# Editing a minibinder against an Actinomycetota FHA domain

The target is an FHA domain-containing protein from Actinomycetota, or possibly one domain of it.

Target sequence: MTKTNKCIECSFENKLEDEKCAKCGTELKATCDESTATLTSISAADTKETEIDVSAILEDEEAVLVVKKGPIVGQRMPLSNGETLIGRDPKCDIFLNDITVSRRHAKLAFNSETKKASVKDIGSLNGTYVNNQRSDESDLNSGDEVQIGKFVLVYLSK

Starting minibinder: GILKLLRRLLKLIEEAKSVQEVKDEFAETLEELIAEVKIAKRNRSNYSDEMLDDLLDFAKGMETYFEEDPEDLKETIKRAIDRLQ

Structure prediction before any mutation:
Amino acid sequence: MTKTNKCIECSFENKLEDEKCAKCGTELKATCDESTATLTSISAADTKETEIDVSAILEDEEAVLVVKKGPIVGQRMPLSNGETLIGRDPKCDIFLNDITVSRRHAKLAFNSETKKASVKDIGSLNGTYVNNQRSDESDLNSGDEVQIGKFVLVYLSK
Amino acid sequence: GILKLLRRLLKLIEEAKSVQEVKDEFAETLEELIAEVKIAKRNRSNYSDEMLDDLLDFAKGMETYFEEDPEDLKETIKRAIDRLQ
Repeated sequence: MTKTNKCIECSFENKLEDEKCAKCGTELKATCDESTATLTSISAADTKETEIDVSAILEDEEAVLVVKKGPIVGQRMPLSNGETLIGRDPKCDIFLNDITVSRRHAKLAFNSETKKASVKDIGSLNGTYVNNQRSDESDLNSGDEVQIGKFVLVYLSK
Repeated sequence: GILKLLRRLLKLIEEAKSVQEVKDEFAETLEELIAEVKIAKRNRSNYSDEMLDDLLDFAKGMETYFEEDPEDLKETIKRAIDRLQ
């Protein structure tokens, strides 16, 4: 059921959720061992547990769609410069396998030079919605929600 | 036609207290919808071939969808009706 996390220091196998090695006491998650001691007394207060860092979600991508609602909540879907075809057809760039999604549902255009994005419905049965409004074509700003069938996808960009 | 049958399916979901209450009537109405879509595909209706293919796929999966999440199906049928009218 549970994979193990082998301690890099002593090679003891620990559970993935363990915060410190059961054998040597090395912190597995926080790695606060490199933290200067002064950081510890304040860093817990400075580290906002509710703050979501868009840069962390984006990683090294310029833009992503993140599933907010649907069968795969939390999944990231990186966006490439140019057009991304979204639909139920397996040949789509983003494949959403649900009968509420048309085979060729929408296209998302992302321009990596201008950082501008837009979504265009290309004849879907159930329509495309941006921030709960049905739209045939809409510009996207970071944080906008695009609904395609039962999927709600959040557009995030730098 | 197609819209009439979609509206009838929607009404069944809206008025039902449970999936079991209307299961047989829903399935029967759905079979009629599937037949109408197939006729429309042969006869070149006001709807594109791609729209009719998507509608057929939606209709064929609708019974399972009704059993799994009738409230979500209700909203999805409303969207399809809005698109098709």

Every structure and outcome here comes from a prediction model, and nothing has been measured at the bench.

## Round 1: E50W

E50, on the binder's third helix, only grazes the target's R104. With tryptophan in its place, the design is expected to be a weaker binder, so the starting sequence remains the baseline.

W50 finds no lasting contact with the target. The edit probably gives up a loose attraction between opposite charges and leaves a large ring with nothing to rest against.

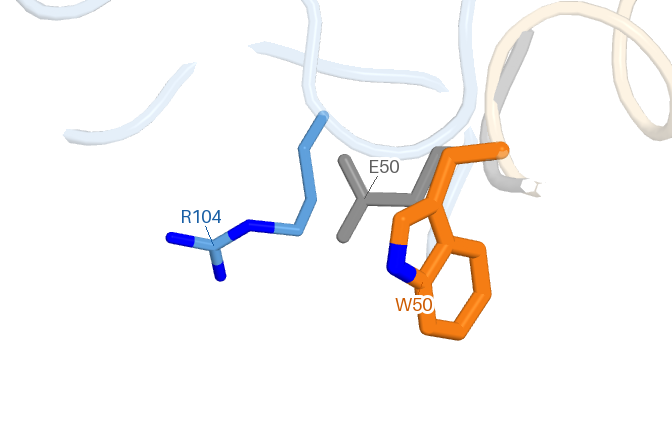
E50W beside target R104, with the old side chain in gray, the new one in orange and target residues in blue. Throughout, dashed lines are the polar contacts of just the one model drawn; the discussion ignores those that don't recur across predictions.

## Round 2: T76S

T76, on the binder's fourth helix, packs against target T100. Swapping it for serine raises predicted affinity, and T76S joins the baseline.

S76 touches target T100 and N126 only lightly, but binder R79 gains a hydrogen bond to N126. Serine keeps threonine's hydroxyl and drops its methyl group, which may let the helix settle more comfortably against these target loops.

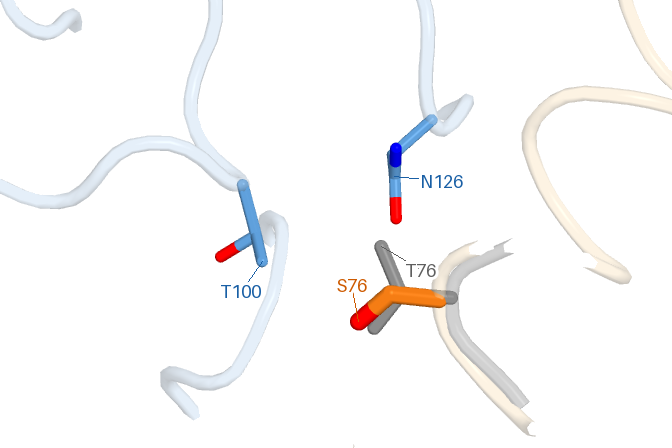
T76S with target T100 and N126.

## Round 3: F58Y

F58, on binder helix 3, lies against the target's hydrophobic I99 and L125. Tyrosine here is expected to help, and the edit is carried forward.

Y58 keeps both contacts and also packs against target T100. The likely benefit is reach: the ring still covers the greasy patch, while the added hydroxyl extends toward a more polar neighbor.

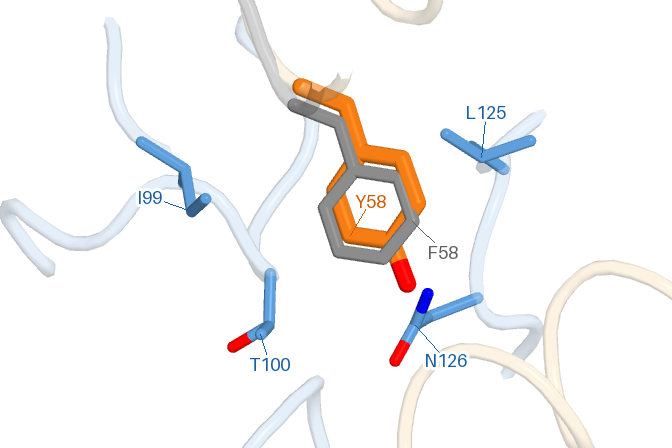
F58Y among target I99, T100, L125 and N126.

## Round 4: D54Y + D57E + Y58L

All of these sit on binder helix 3. D54 forms a salt bridge with target R88 and hydrogen bonds to S102 and the backbone of R103. D57 pairs with target R88 and R103, and Y58 covers I99, T100 and L125. Predicted affinity falls steeply, and the baseline stands.

The model cannot place this variant reliably, so there are no new contacts to read. Losing D54's charge and Y58's ring could each be costly, but the effects of the edits cannot be separated.

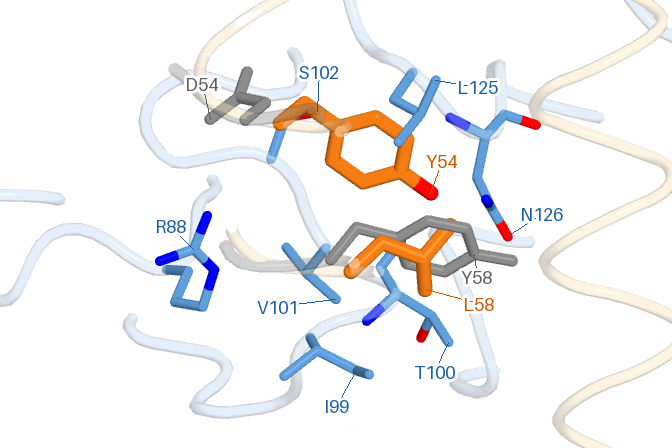
D54Y and Y58L, with the variant laid onto the earlier pose near target R88, I99, T100, S102 and L125.

## Round 5: A80R

A80, on binder helix 4, rests against target L125. The arginine variant is expected to be a much weaker binder and is dropped.

No trustworthy complex emerges. Alanine's methyl group suits a close approach to leucine, and a long, charged side chain probably has neither room nor a partner there.

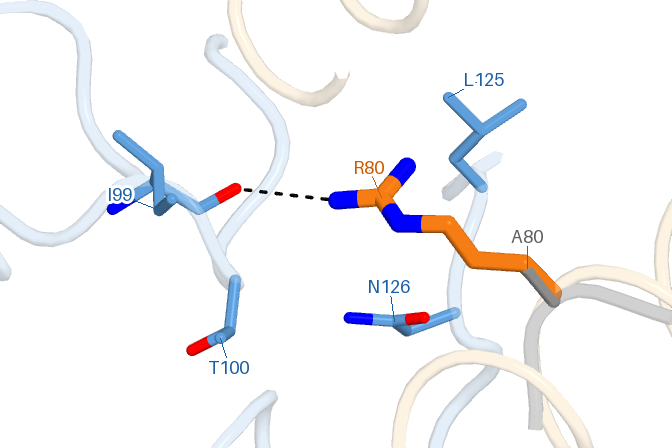
A80R near target I99, T100, L125 and N126.

## Round 6: Y58M

Binder Y58 spans target I99, T100 and L125. Predicted affinity is lower with methionine, so the tyrosine stays.

M58 still packs on I99 and L125 but misses T100, as phenylalanine did. New contacts from binder M51 to target S124 and binder D54 to target L125 do not compensate. Hydrophobicity alone seems insufficient, and tyrosine's broad ring and polar tip appear to fit the site best.

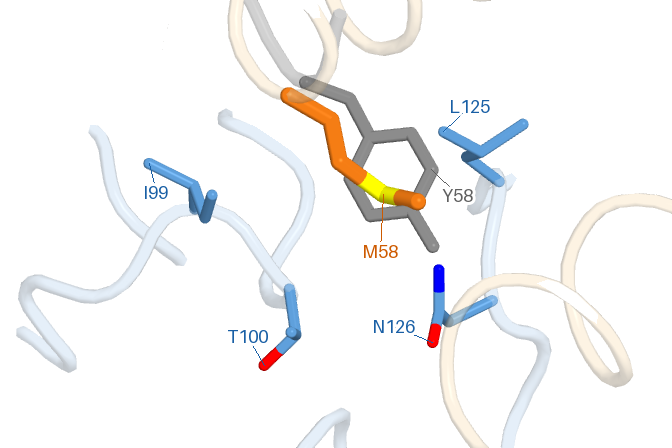
Y58M with target I99, T100, L125 and N126.

## Round 7: T64E

T64 is on binder helix 3 but has no persistent contact with the target. Glutamate leaves predicted affinity about the same, and the baseline is unchanged.

E64 does not engage the target either, so its charge presumably just meets solvent.

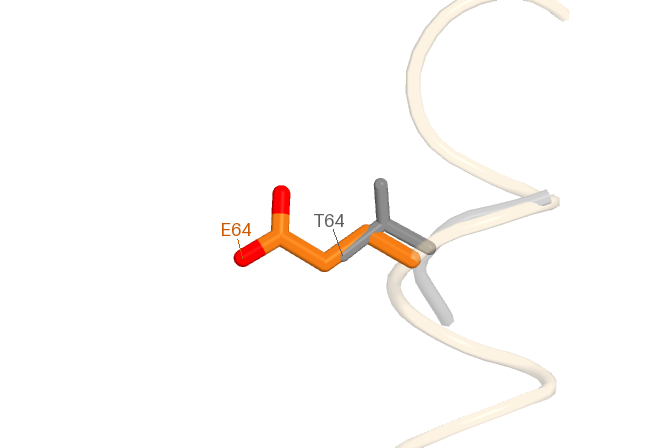
T64E, with no target residue close enough to draw.

## Round 8: L55K + Y65F + D82G

On binder helix 3, L55 packs against target L125, and Y65 against I99, T100 and K150. On helix 4, D82 holds target R134 through a salt bridge and a backbone hydrogen bond. Together, the edits are expected to hurt badly, and none is kept.

The prediction gives no dependable binding arrangement. Lysine puts a charge on a hydrophobic contact, phenylalanine removes a hydroxyl, and glycine gives up a salt bridge and may loosen the helix. Any of these could contribute.

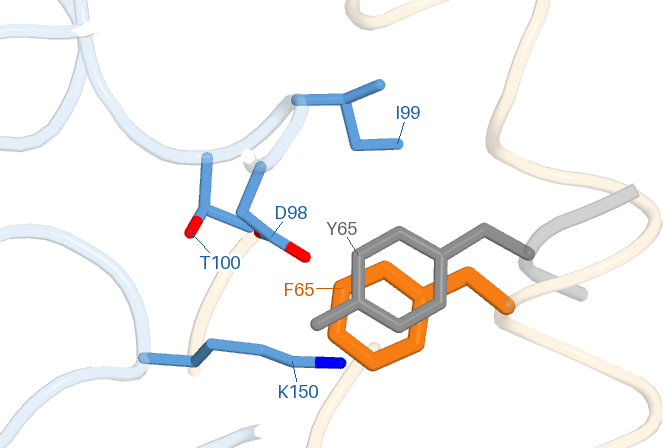
Y65F beside target D98, I99, T100 and K150.

## Round 9: G61L

G61, on binder helix 3, just brushes target I99. With leucine there, predicted affinity falls, and the baseline keeps its glycine.

L61 does pack against I99, but binder Y58 loses touch with target T100. The bulky side chain may nudge the helix out of position, a reminder that an added hydrophobic contact can cost more than it brings.

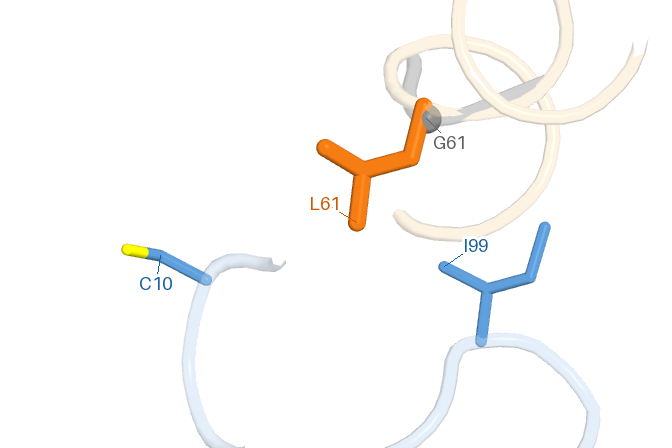
G61L near target C10 and I99, with the old binder laid onto the new pose.

## Round 10: D72S + R79S + L84I

These edits fall on binder helix 4. D72 forms a salt bridge with target K150, and L84 packs against L125. R79 lies along target N126 and Y129, hydrogen bonding to N126 and the backbone of G149. Predicted affinity is far lower for the combination, which is set aside.

S72 no longer holds the target. S79 touches target N126 and hydrogen bonds to Y129, but loses arginine's other contacts. I84 still meets L125, and binder E50 gains a salt bridge to target R104. The shortened side chains at 72 and 79 are plausible culprits, though neither is isolated here.

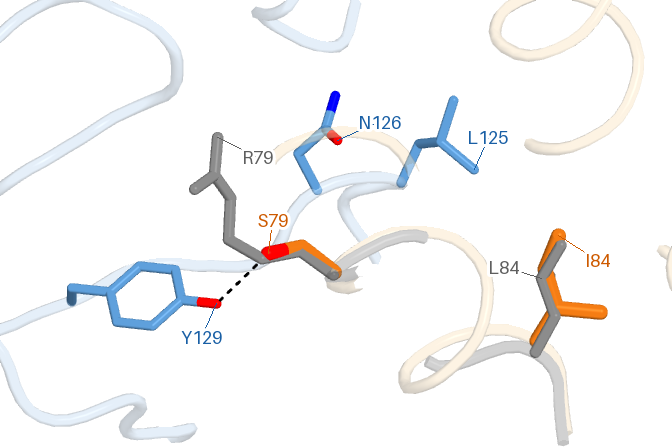
R79S and L84I with target L125, N126 and Y129, the old binder laid onto the new pose.

## Round 11: K17R

K17 sits in a binder loop and makes no regular contact with the target. Arginine is expected to make little difference and is not adopted.

R17 also stays clear of the target, and the positive charge is preserved, so the interface has little reason to respond.

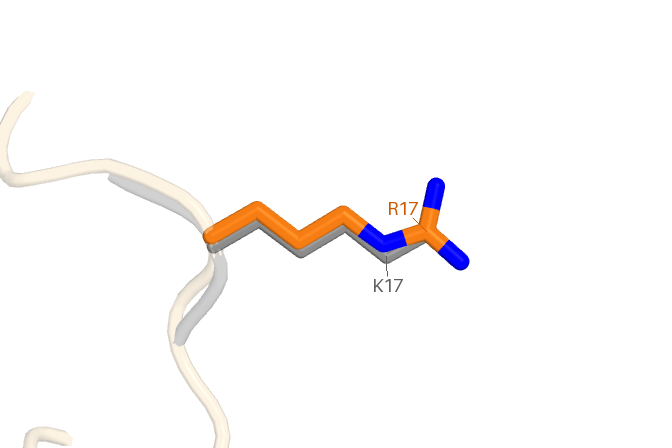
K17R, with no target residue within drawing range.

## Round 12: T29A

T29, on binder helix 2, is not part of the contact surface. Predicted affinity holds roughly steady with alanine, and the baseline stays as it is.

A29 likewise makes no lasting target contact. Alanine generally suits helices, but any such benefit does not show in predicted binding.

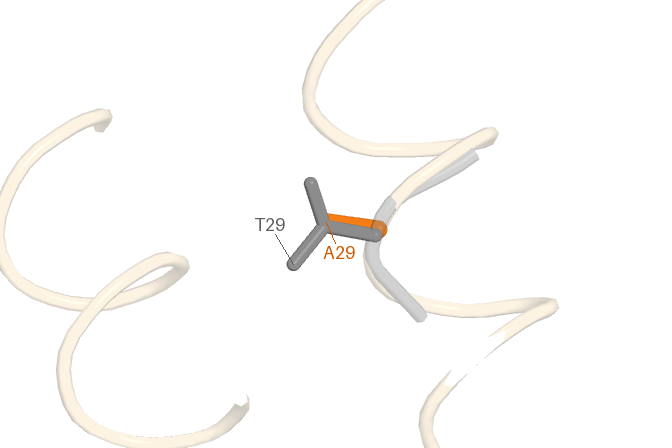
T29A, with no target residue nearby to show.

## Round 13: D54E

Binder D54 pairs with target R88 and hydrogen bonds to S102 and the R103 backbone. The glutamate version is expected to bind about as well, and D54 remains.

E54 keeps the salt bridge and the backbone bond, and packs against S102 and R103 without the hydrogen bond to S102. Binder S76 now packs on target T100, while binder Y58 loses that contact and D57 loses its packing on target R88. Keeping the acid probably preserves what matters most, with the small shifts evening out.

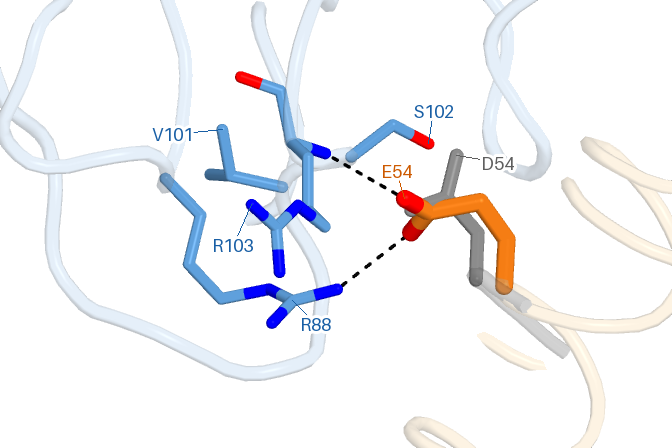
D54E among target R88, V101, S102 and R103.

## Round 14: G61P

Binder G61 makes only glancing contact with target I99. Proline produces no clear change in predicted affinity and is not carried forward.

P61 packs on I99, and binder S76 on target T100. Unlike leucine, compact proline leaves binder Y58's contact with T100 intact. Its tendency to strain helices may offset the extra packing.

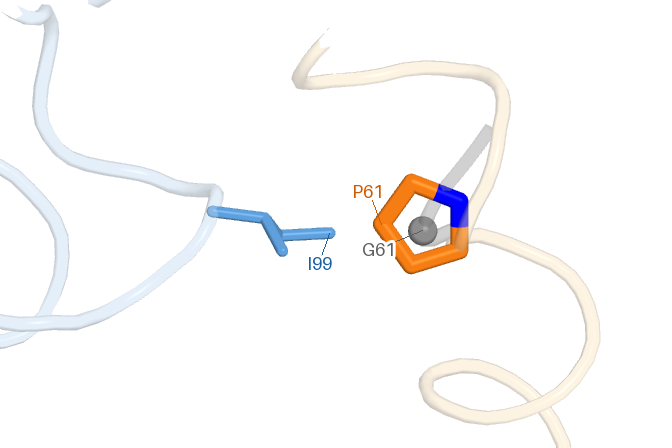
G61P next to target I99, with the old binder laid onto the new pose.

## Round 15: D53E

D53, on binder helix 3, forms a salt bridge with target R103. Lengthening it to glutamate leaves predicted affinity essentially level, so the baseline holds.

E53 keeps the bridge and adds packing against R103, while binder D57 loses its own bridge to that arginine. Binder E50 pairs with target R104, and S76 packs on target T100. The acids seem to be trading partners for no net gain.

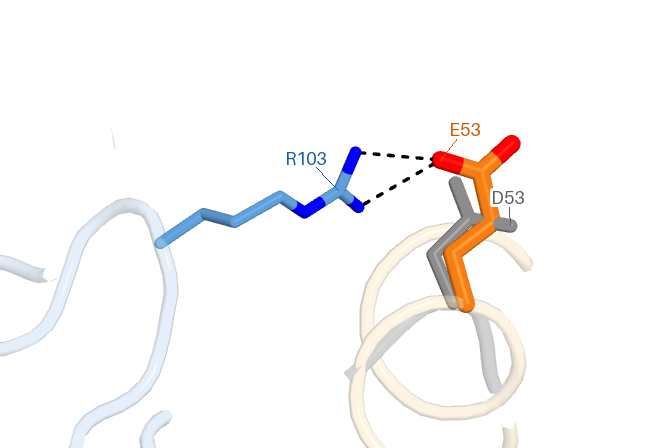
D53E with target R103.

## Round 16: R79Q

Binder R79 packs along target N126 and Y129, with hydrogen bonds to N126 and the G149 backbone. Glutamine is expected neither to help nor to hurt appreciably, and arginine stays.

Q79 keeps the packing and the N126 bond, losing only the link to G149. This suggests that a fairly long side chain able to hydrogen bond matters more here than positive charge.

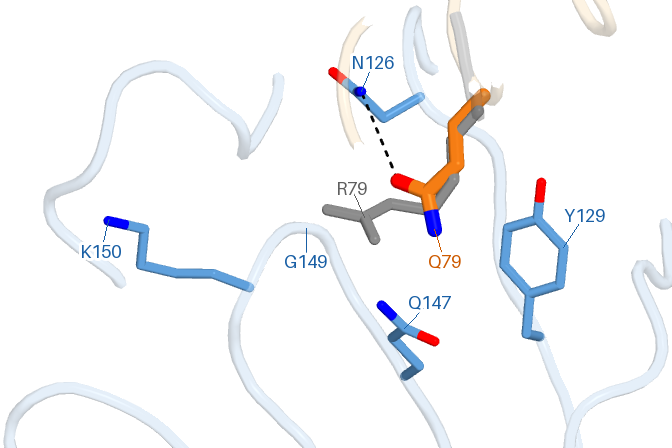
R79Q near target N126, Y129, Q147, G149 and K150.

## Round 17: E28R + D53G + D72E

E28, on binder helix 2, has no stable target contact. Binder D53 pairs with target R103, and binder D72 with target K150. The combined variant is expected to be a stronger binder and becomes the baseline.

R28 stays off the interface. G53 scarcely reaches R103, and binder D57 loses its bridge to it as well. E72 forms a salt bridge with target K69 while still packing on K150. Binder E50 gains a backbone hydrogen bond to target R103, and binder Y65 packs against and hydrogen bonds to target D98. Glutamate's longer reach is an appealing explanation, but no single edit can be credited.

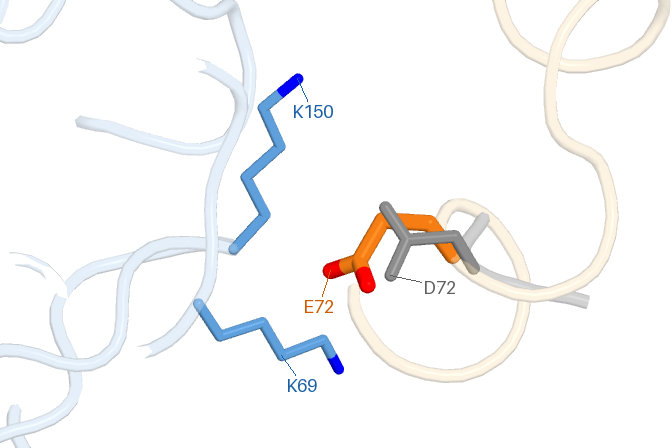
D72E with target K69 and K150.

## The final design

The best design carries E28R + D53G + F58Y + D72E + T76S. Its predicted affinity is far higher than the starting design's, and the model is confident in its interface.

Final sequence: GILKLLRRLLKLIEEAKSVQEVKDEFARTLEELIAEVKIAKRNRSNYSDEMLGDLLDYAKGMETYFEEDPEELKESIKRAIDRLQ

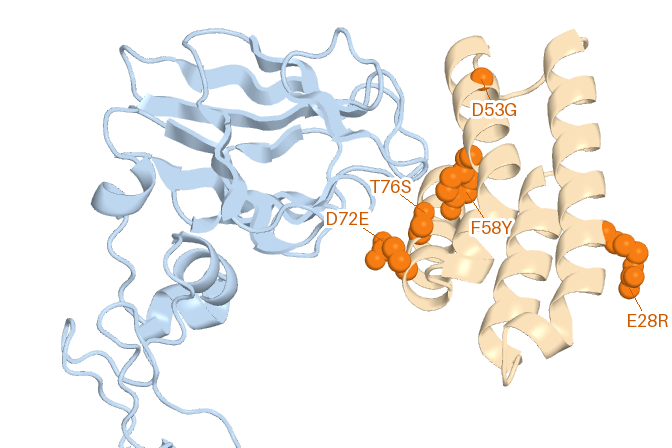
The whole final complex, with the target in pale blue, the binder in pale orange and side chains that differ from the start as orange spheres.

## What this target wants

The predictions favor a close hydrophobic fit around target L125, supplied by binder M51, L55, Y58, A80 and L84. Tyrosine is the best residue tried at 58, where it also covers target I99 and T100. Binder Y65 extends that surface to target D98.

Around this center, they favor acids facing the target's basic residues: binder D54 and D57 at R88, D54 also at R103, E50 at R104, E72 at K69 and D82 at R134. Position 54 accepts either acid, while the salt bridge from 53 appears dispensable, at least alongside its companion edits. Near target N126, the preference is for a small serine at binder position 76 and a longer hydrogen-bonding side chain, arginine or glutamine, at 79.

They argue against arginine at binder position 80, leucine at 61, methionine at 58 and tryptophan at 50, and against stripping several established contacts at once. The substitutions tried at 17, 29 and 64, which do not engage the target, leave predicted affinity about where it was.